Designing a minibinder for a Cytophagales cyclic nucleotide-binding domain

A protein surface that mixes nonpolar and acidic groups poses a problem of matching: a binder must cover the oily patches without depriving nearby polar groups of partners. Here a 73-residue minibinder faces such a site on a cyclic nucleotide-binding domain-containing protein from Cytophagales. All structures and binding outcomes below are computed, and none has been tested by experiment.

Target sequence: MDLKKYILEEVKPQHSNAVLGVRRFQKGEYIYMPPTKPNEVFQMVSGVVKIGSYTIDGDEVCYDFLFRQEVFGNLSYLNGQFFEFAKAVTDCELTTYDLSFYKKIIVHDHLVSEWFNRMVVSRWCKVETKLFKICTLSPMDRILSLFQEMDQKIEDSNGKFIHLPSLMTDLEISQLTGLTRQTVAKLLKSYQRVYGMPLFKTKKIKSLNNQSLQK

Starting binder: FILNKKFVKGNEKKIQKIADKFLERFPQYKKIVEKHIKEKNYEKLSISLQAIAFYNGIMEELESLVEEELKKS

Predicted structure:
Amino acid sequence: MDLKKYILEEVKPQHSNAVLGVRRFQKGEYIYMPPTKPNEVFQMVSGVVKIGSYTIDGDEVCYDFLFRQEVFGNLSYLNGQFFEFAKAVTDCELTTYDLSFYKKIIVHDHLVSEWFNRMVVSRWCKVETKLFKICTLSPMDRILSLFQEMDQKIEDSNGKFIHLPSLMTDLEISQLTGLTRQTVAKLLKSYQRVYGMPLFKTKKIKSLNNQSLQK
Amino acid sequence: FILNKKFVKGNEKKIQKIADKFLERFPQYKKIVEKHIKEKNYEKLSISLQAIAFYNGIMEELESLVEEELKKS
């Protein structure tokens, strides 16, 4: 479902500019961070956003990279508790939905409700799949799996094409795979030594021969 | 909740007082919190207090300490 299009064409709210908006962020800008609790739900139009939280030492933790119509923000279901940041990784454009309006349509519009429930289940399964990989895959296979998922080109809000794997730091890769940063750096260097190019430049991942990299 | 970047910059003494009272109540976090006090990194101190409170379910206690300190001004 294209939610913005559906709202404009089928829901037809009386004041559409009061419930829908467009916001642009430059690379490195925070869309929100603690303790701010946004009064909007955000949807990716172009570019990439990183979402995450903070360790008890106050360091950022990356949870995910969002792009291509993915939705994020605070729904205020946790008794007003919300402890996340969202940061533009590229120049990006977002559709904004007024929080009160969004919460109403996900309950009262049957098609939007089905779409929302599918999105929630999809995010739930993504987390379970990440846990499964952490529990069952070798360190190198976790990294290869992550890069295969990220092996796409997208446009930023200025029309610049970006290969998504190039956006990840070793620290972010470690957080997304449950490895130490040092282990990630070692394995990426070993890949480059064996295959003659860095993993983020590889168009098709050579998963069958990674046993030589584990040593 | 007011422990944002803008408040922290102008209220370093209040943030440290909040942190000291937090440690009286929750001494198990002393090592982490005192590190940021020693380094005078009040932005990191603020976010660290919030992270500790959120992940350990004591956000209401932190909010109460912040409100108490603001009323003394």
């Amino acid at each position: 479902m294209d939610l913005k299009k559906y709202i404009l064409e089928e829901v037809k709210p009386q004041h559409s500019n009061a419930v829908l908006g467009v916001r642009r962020f430059q690379k490195g800008e925070y869309i929100y961070m603690p303790p701010t609790k946004p009064n909007e739900v955000f949807q990716m139009v172009s570019g990439v956003v990183k979402i995450g939280s903070y360790t008890i030492d106050g360091d950022e933790v990356c949870y995910d990279f969002l792009f291509r119509q993915e939705v994020f923000g605070n729904l205020s279901y946790l008794n007003g508790q919300f402890f996340e940041f969202a940061k533009a990784v590229t120049d990006c454009e977002l559709t904004t939905y007024d929080l009160s309006f969004y919460k109403k349509i996900i309950v009262h519009d049957h098609l939007v409700s089905e779409w929302f429930n599918r999105m929630v289940v999809s995010r739930w399964c993504k987390v379970e799949t990440k846990l499964f990989k952490i529990c069952t895959l070798s360190p190198m296979d976790r990294i290869l799996s992550l890069f295969q998922e990220m092996d796409q080109k997208i446009e930023d809000s200025n029309g610049k094409f970006i290969h998504l794997p190039s956006l990840m730091t070793d620290l972010e890769i470690s957080q997304l795979t449950g490895l130490t940063r040092q282990t990630v750096a070692k394995l990426l260097k070993s890949y480059q030594r064996v295959y003659g190019m860095p993993l983020f430049k590889t168009k098709k991942i050579k998963s069958l021969n990674n046993q030589s990299l584990q040593k | 909740f007011i422990l944002n970047k803008k408040f922290v910059k102008g209220n370093e003494k209040k943030i440290q007082k909040i942190a000291d009272k937090f440690l009286e109540r929750f001494p198990q976090y002393k090592k982490i919190v005192e590190k940021h006090i020693k380094e005078k990194n009040y932005e990191k101190l603020s976010i660290s207090l919030q992270a500790i409170a959120f992940y350990n379910g004591i956000m209401e206690e932190l909010e109460s300490l912040v409100e108490e300190e603001l009323k003394k001004s």

The target offers loop residues Pro35, Ile56, Asp57, Gln81 and Phe83, and strand residues including Ser53, Tyr54, Gly58, Asp59 and Tyr63. The binder meets them with its N-terminal loop and helices 3 and 4. Mutations always refer to the binder, and each variant is compared with the parent sequence, the best design so far.

1. Together, N4S, I32L and I47F are expected to weaken binding greatly. In the parent, Asn4 rests on target Pro35, Ile32 on target Ile56 and Asp57, and Ile47 on target Tyr54 and Gly58. The variant cannot be placed reliably on the target, so no single mutation can be blamed.

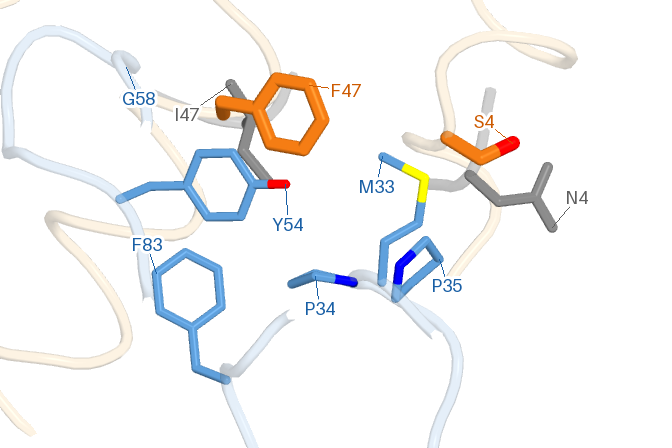
I47F and N4S near target Pro35, Tyr54 and Gly58, with old side chains gray, new ones orange and target residues blue. Only one of the repeated predictions is pictured each time, with dashes for its possible hydrogen bonds; the text goes by what most predictions agree on, which may be fewer bonds.

2. Relative to the parent sequence, I32N makes the predicted interaction stronger. Asn32, in helix 3, keeps the contact with target Ile56 and forms a hydrogen bond to target Asp57, which isoleucine only pressed against. An amide probably suits this acidic neighbor better than a hydrocarbon does. Although binder Lys44 loses contact with target Gly58, this variant becomes the parent.

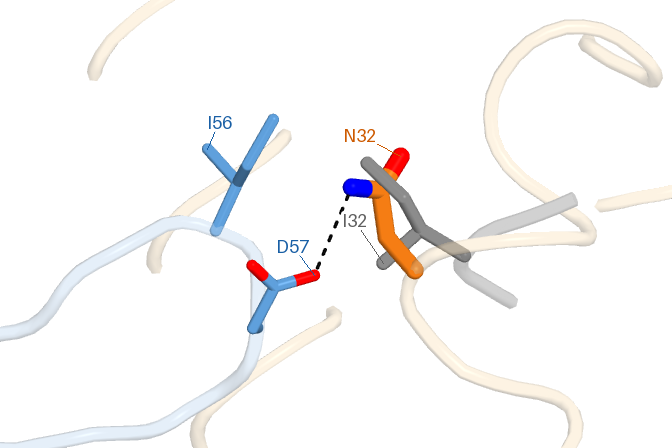
I32N beside target Ile56 and Asp57.

3. Once N32D is made, the modelled interaction is severely undermined. Asp32 still touches target Ile56, but the hydrogen bond to target Asp57 disappears, and the two carboxylates probably repel. New backbone hydrogen bonds from binder Lys44 and Ser48 to the target do not compensate.

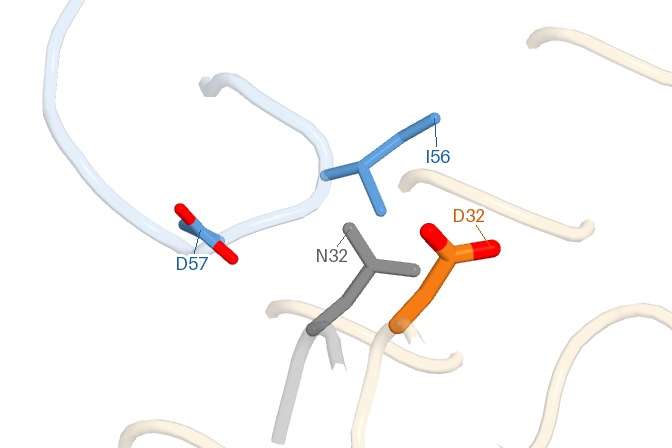
N32D beside target Ile56 and Asp57.

4. All told, the variant with L3F, A51E and F54Y is predicted to bind much more weakly. Parent Leu3 grazes target Pro35, Ala51 lies against target Tyr54 and Phe83, and Phe54 covers target Gln81 to Phe83. No dependable binding geometry emerges. Burying glutamate between aromatic rings could be costly, but that mutation is not isolated.

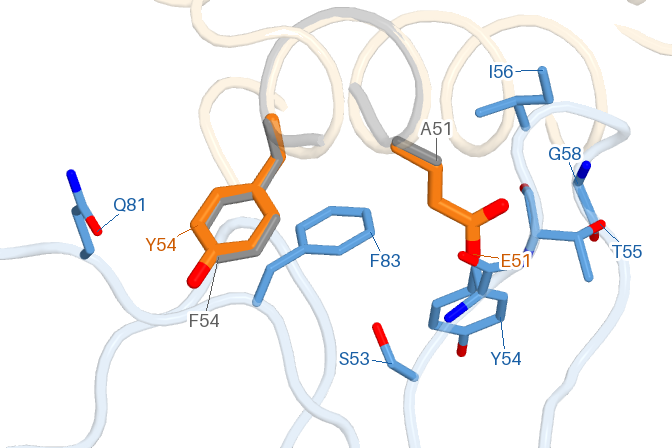
F54Y and A51E, laid onto the earlier design's pose, near target Tyr54, Gln81 and Phe83.

5. The N32M variant's computed affinity decreases sharply. Met32 reaches target Ile56 but forms no hydrogen bond to target Asp57. Binder Gln50 and Ala51 also lose contact with target Pro35 and Tyr54, respectively, suggesting that the longer side chain shifts the interface.

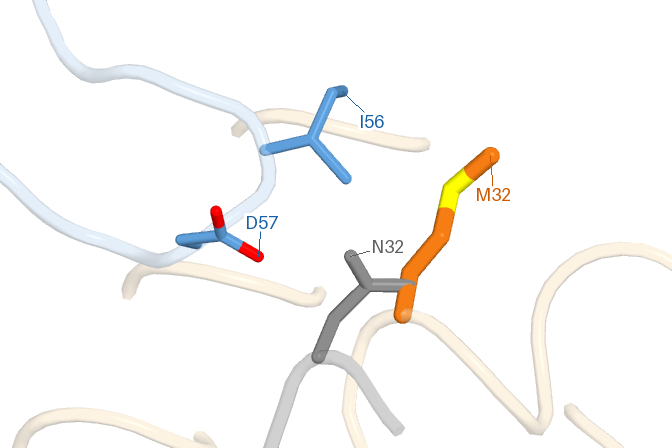
N32M beside target Ile56 and Asp57.

6. Combining L3M, A51Y and Y55N is expected to weaken binding substantially. Met3, like leucine, only brushes target Pro35. Tyr51 keeps target Phe83 but trades target Tyr54 for Thr55 and Ile56. Asn55 loses the hydrogen bonds to target Ser53 and Tyr63 and the contact with target Phe83. Crowding at 51 and lost reach at 55 may both contribute.

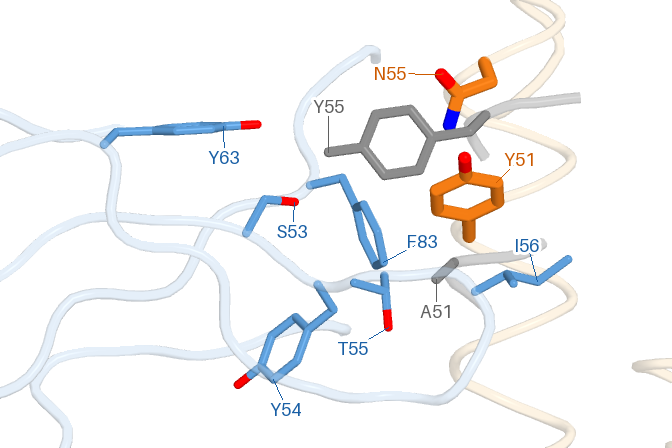
A51Y and Y55N near target Ser53, Ile56, Tyr63 and Phe83.

7. Relative to the parent sequence, I52V makes the predicted interaction far weaker. Ile52, in helix 4, leans on target Ile56, whereas the valine variant has no trustworthy placement. Removing one carbon may loosen this hydrophobic fit, though the contacts cannot explain so large an effect.

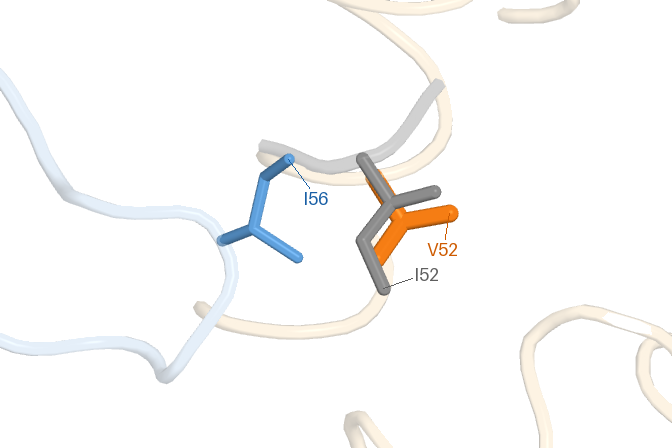
I52V beside target Ile56.

8. Once F1I, Q50M and F54Y are made, the modelled interaction is strengthened. Ile1 settles against target Pro35, which Phe1 only skimmed. Met50 keeps glutamine's contacts with target Pro35 and Phe83, plausibly matching those nonpolar rings better. Binder Tyr54 retains target Gln81 and Phe83 but not Phe82. The credit belongs to the set, and all three are carried into the new parent.

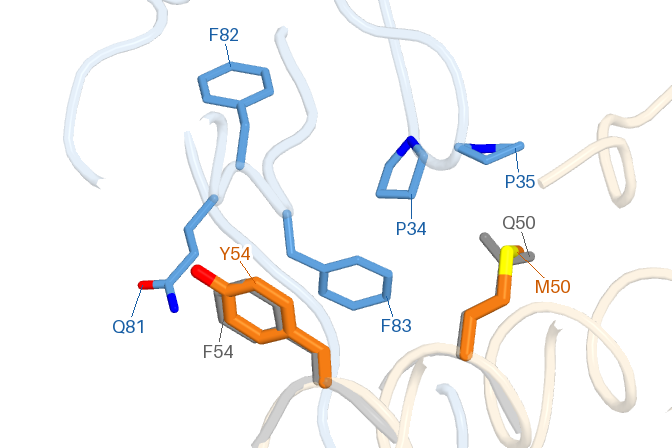
F54Y and Q50M near target Pro35, Gln81 and Phe83.

9. All told, the Y55N variant is predicted to bind more weakly. Tyr55, in helix 4, hydrogen-bonds to target Ser53 and Tyr63 while its ring meets target Phe83. Asn55 makes only glancing contact with target Tyr54 and Ile56. It is polar, but apparently too short to reach tyrosine's partners.

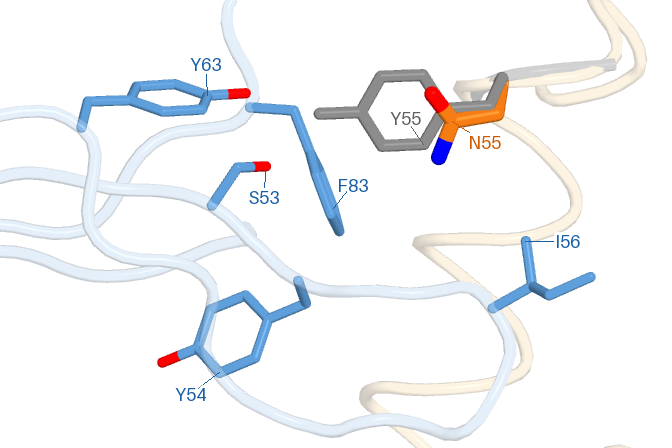
Y55N near target Ser53, Tyr63 and Phe83.

10. With N32D, H36F and K44R, computed affinity decreases steeply. Asp32 again loses the hydrogen bond to target Asp57, and Phe36 replaces histidine's bond to that residue's backbone with simple packing. Arg44 preserves the salt bridge to target Asp59 and bonds to the target Asp57 backbone itself. N32D was damaging alone in variant 3, so the other two mutations cannot be judged.

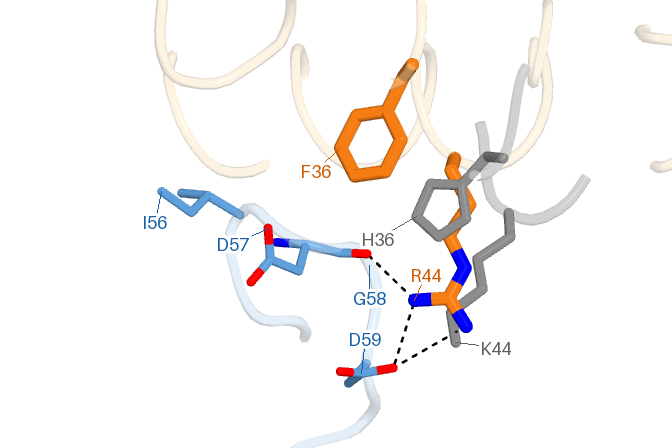
K44R and H36F near target Asp57, Gly58 and Asp59.

11. The combination of I1L, H36R and M50I is expected to weaken binding markedly. Leu1 still meets target Pro35, and Ile50 still meets target Pro35 and Phe83. Arg36 keeps the backbone bond to target Asp57 and adds a salt bridge to target Asp59. Binder Ala51 loses target Tyr54, but the contacts otherwise do little to explain the decline.

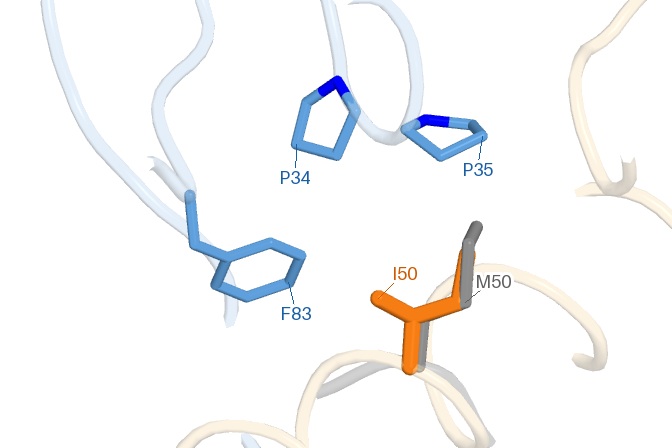
M50I near target Pro34, Pro35 and Phe83.

12. Relative to the parent sequence, N4R makes the predicted interaction weaker. Arg4 lies against target Pro35, as asparagine does, and gains no salt bridge. Binder Met50 picks up target Pro34, but Ile1 leaves target Pro35, so the long side chain may disturb the N-terminal loop.

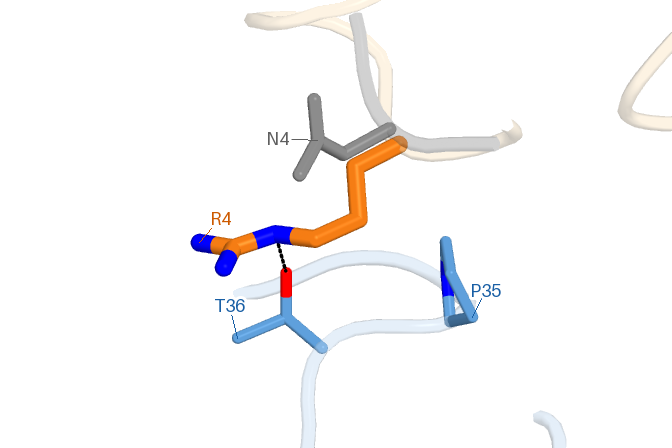
N4R beside target Pro35 and Thr36.

13. Once Y55L is made, the modelled interaction is undermined. Leu55 touches target Ile56, giving up target Phe83 and both hydrogen bonds to target Ser53 and Tyr63. Contacts elsewhere are gained and lost. Together with Y55N, this suggests that neither polarity nor hydrophobicity alone replaces tyrosine.

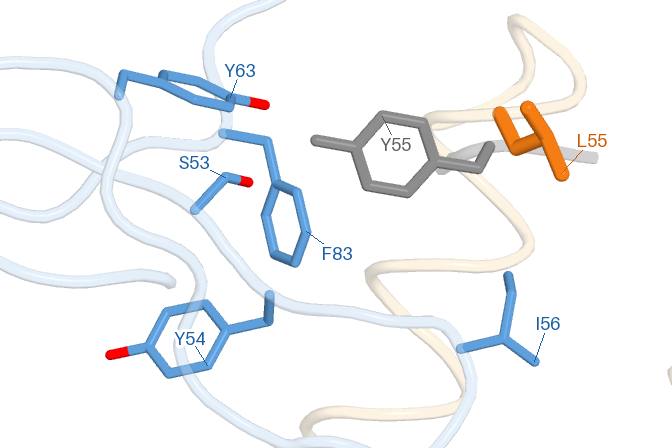
Y55L near target Ser53, Ile56, Tyr63 and Phe83.

14. All told, the Y54S variant is predicted to bind far more weakly. Binder Tyr54 spans target Gln81 and Phe83, but Ser54 reaches only Phe83, and binder Ile1 slips off target Pro35. Serine retains a hydroxyl, so the missing ring is the likely cause.

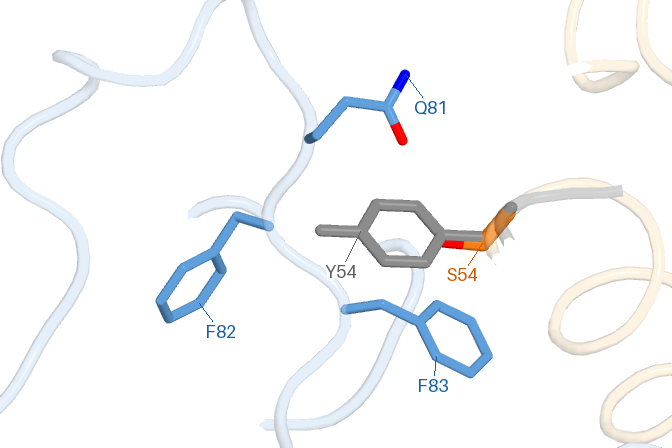
Y54S near target Gln81, Phe82 and Phe83.

15. With I1V, I52L and Y55F, computed affinity decreases greatly. Val1 loses steady contact with target Pro35, while Leu52 stays against target Ile56. Phe55 keeps target Phe83 but lacks the hydroxyl that bonds to target Ser53 and Tyr63. Binder Asn32 also loses its bond to target Asp57. These losses cannot be weighed separately.

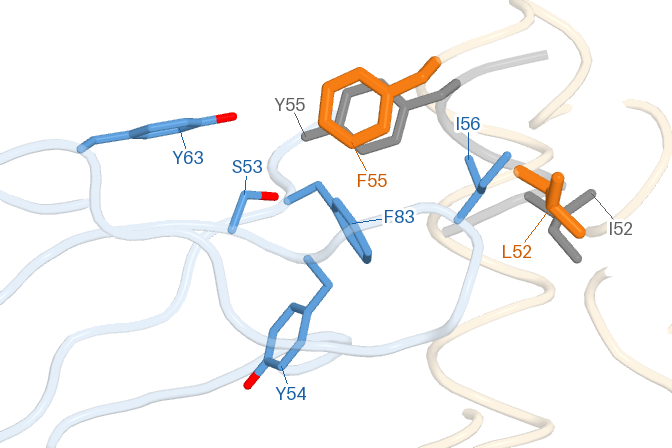
Y55F and I52L near target Ser53, Ile56, Tyr63 and Phe83.

16. Y54T is expected to weaken binding severely. Like serine, Thr54 touches target Phe83 but loses target Gln81. No other contact is lost, which supports the inference that this helix 4 position needs a broad side chain.

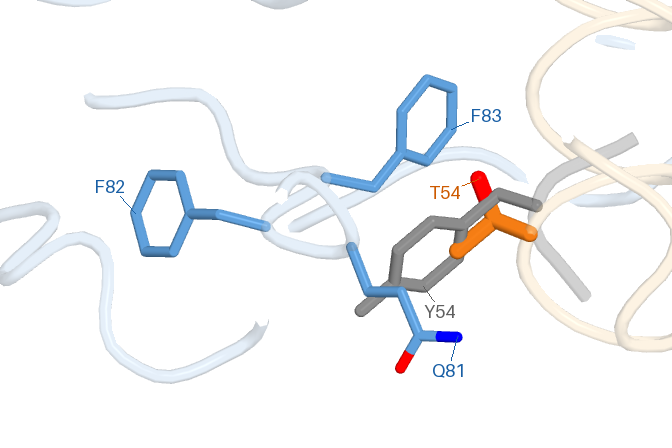
Y54T near target Gln81, Phe82 and Phe83.

17. Relative to the parent sequence, N4W makes the predicted interaction weaker. Trp4 keeps asparagine's contact with target Pro35, and binder Met50 gains target Pro34. These contacts do not explain the loss, though, as with arginine, extra bulk in this loop brings no benefit.

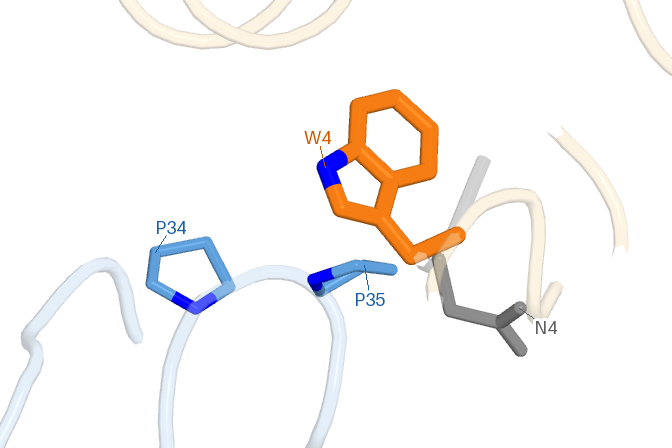
N4W beside target Pro34 and Pro35.

18. Once I47F is made, the modelled interaction is badly undermined. Phe47 meets target Tyr54 and Gly58 just as isoleucine does, yet binder Ile1 loses target Pro35. The larger ring may fit poorly and displace the binder, which could also have contributed to the outcome of variant 1.

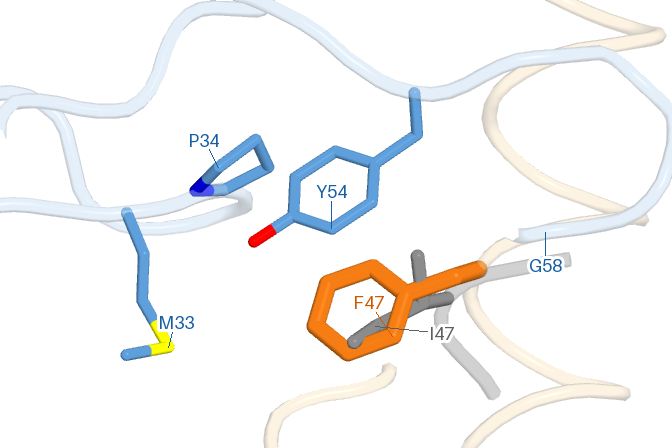
I47F near target Tyr54 and Gly58.

The best design is variant 8, which carries F1I, I32N, Q50M and F54Y. Its interface is modelled with confidence, and it is predicted to bind far better than the starting binder.

Final binder: IILNKKFVKGNEKKIQKIADKFLERFPQYKKNVEKHIKEKNYEKLSISLMAIAYYNGIMEELESLVEEELKKS

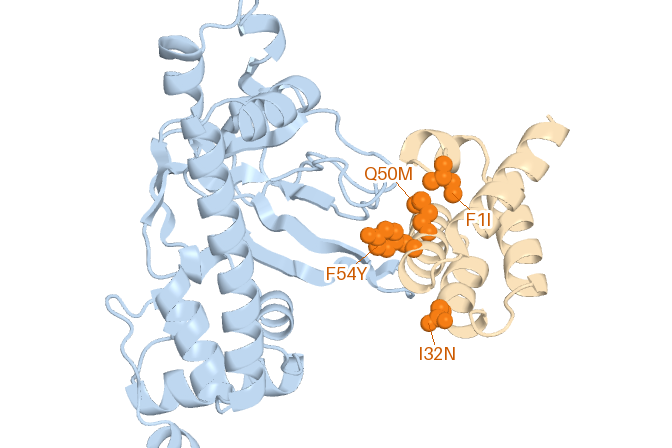
The whole final complex, with the target pale blue, the binder pale orange and side chains that differ from the start as orange spheres.

The predictions favor a binder whose helix 4 supplies closely fitted, largely nonpolar side chains: Ile47 against target Tyr54 and Gly58, Met50 across target Pro35 and Phe83, small Ala51 against target Tyr54 and Phe83, and Ile52 against target Ile56. Binder position 54 favors an aromatic ring spanning target Gln81 and Phe83, and position 55 a tyrosine that also hydrogen-bonds to target Ser53 and Tyr63. Binder Ile1 and Asn4 complete the cover over target Pro35. The preferences for Ile1, Met50 and Ala51 rest only on combined mutations.

At the target's acidic turn, the predictions favor a neutral hydrogen-bond donor, binder Asn32, facing target Asp57. The best design also keeps binder His36 and Ser48 bonded to the target backbone and binder Lys44 paired with target Asp59. The binder changes to avoid are an acidic or long nonpolar residue at 32, extra bulk at 4 or 47, a shorter side chain at 52, and loss of the ring at 54 or 55.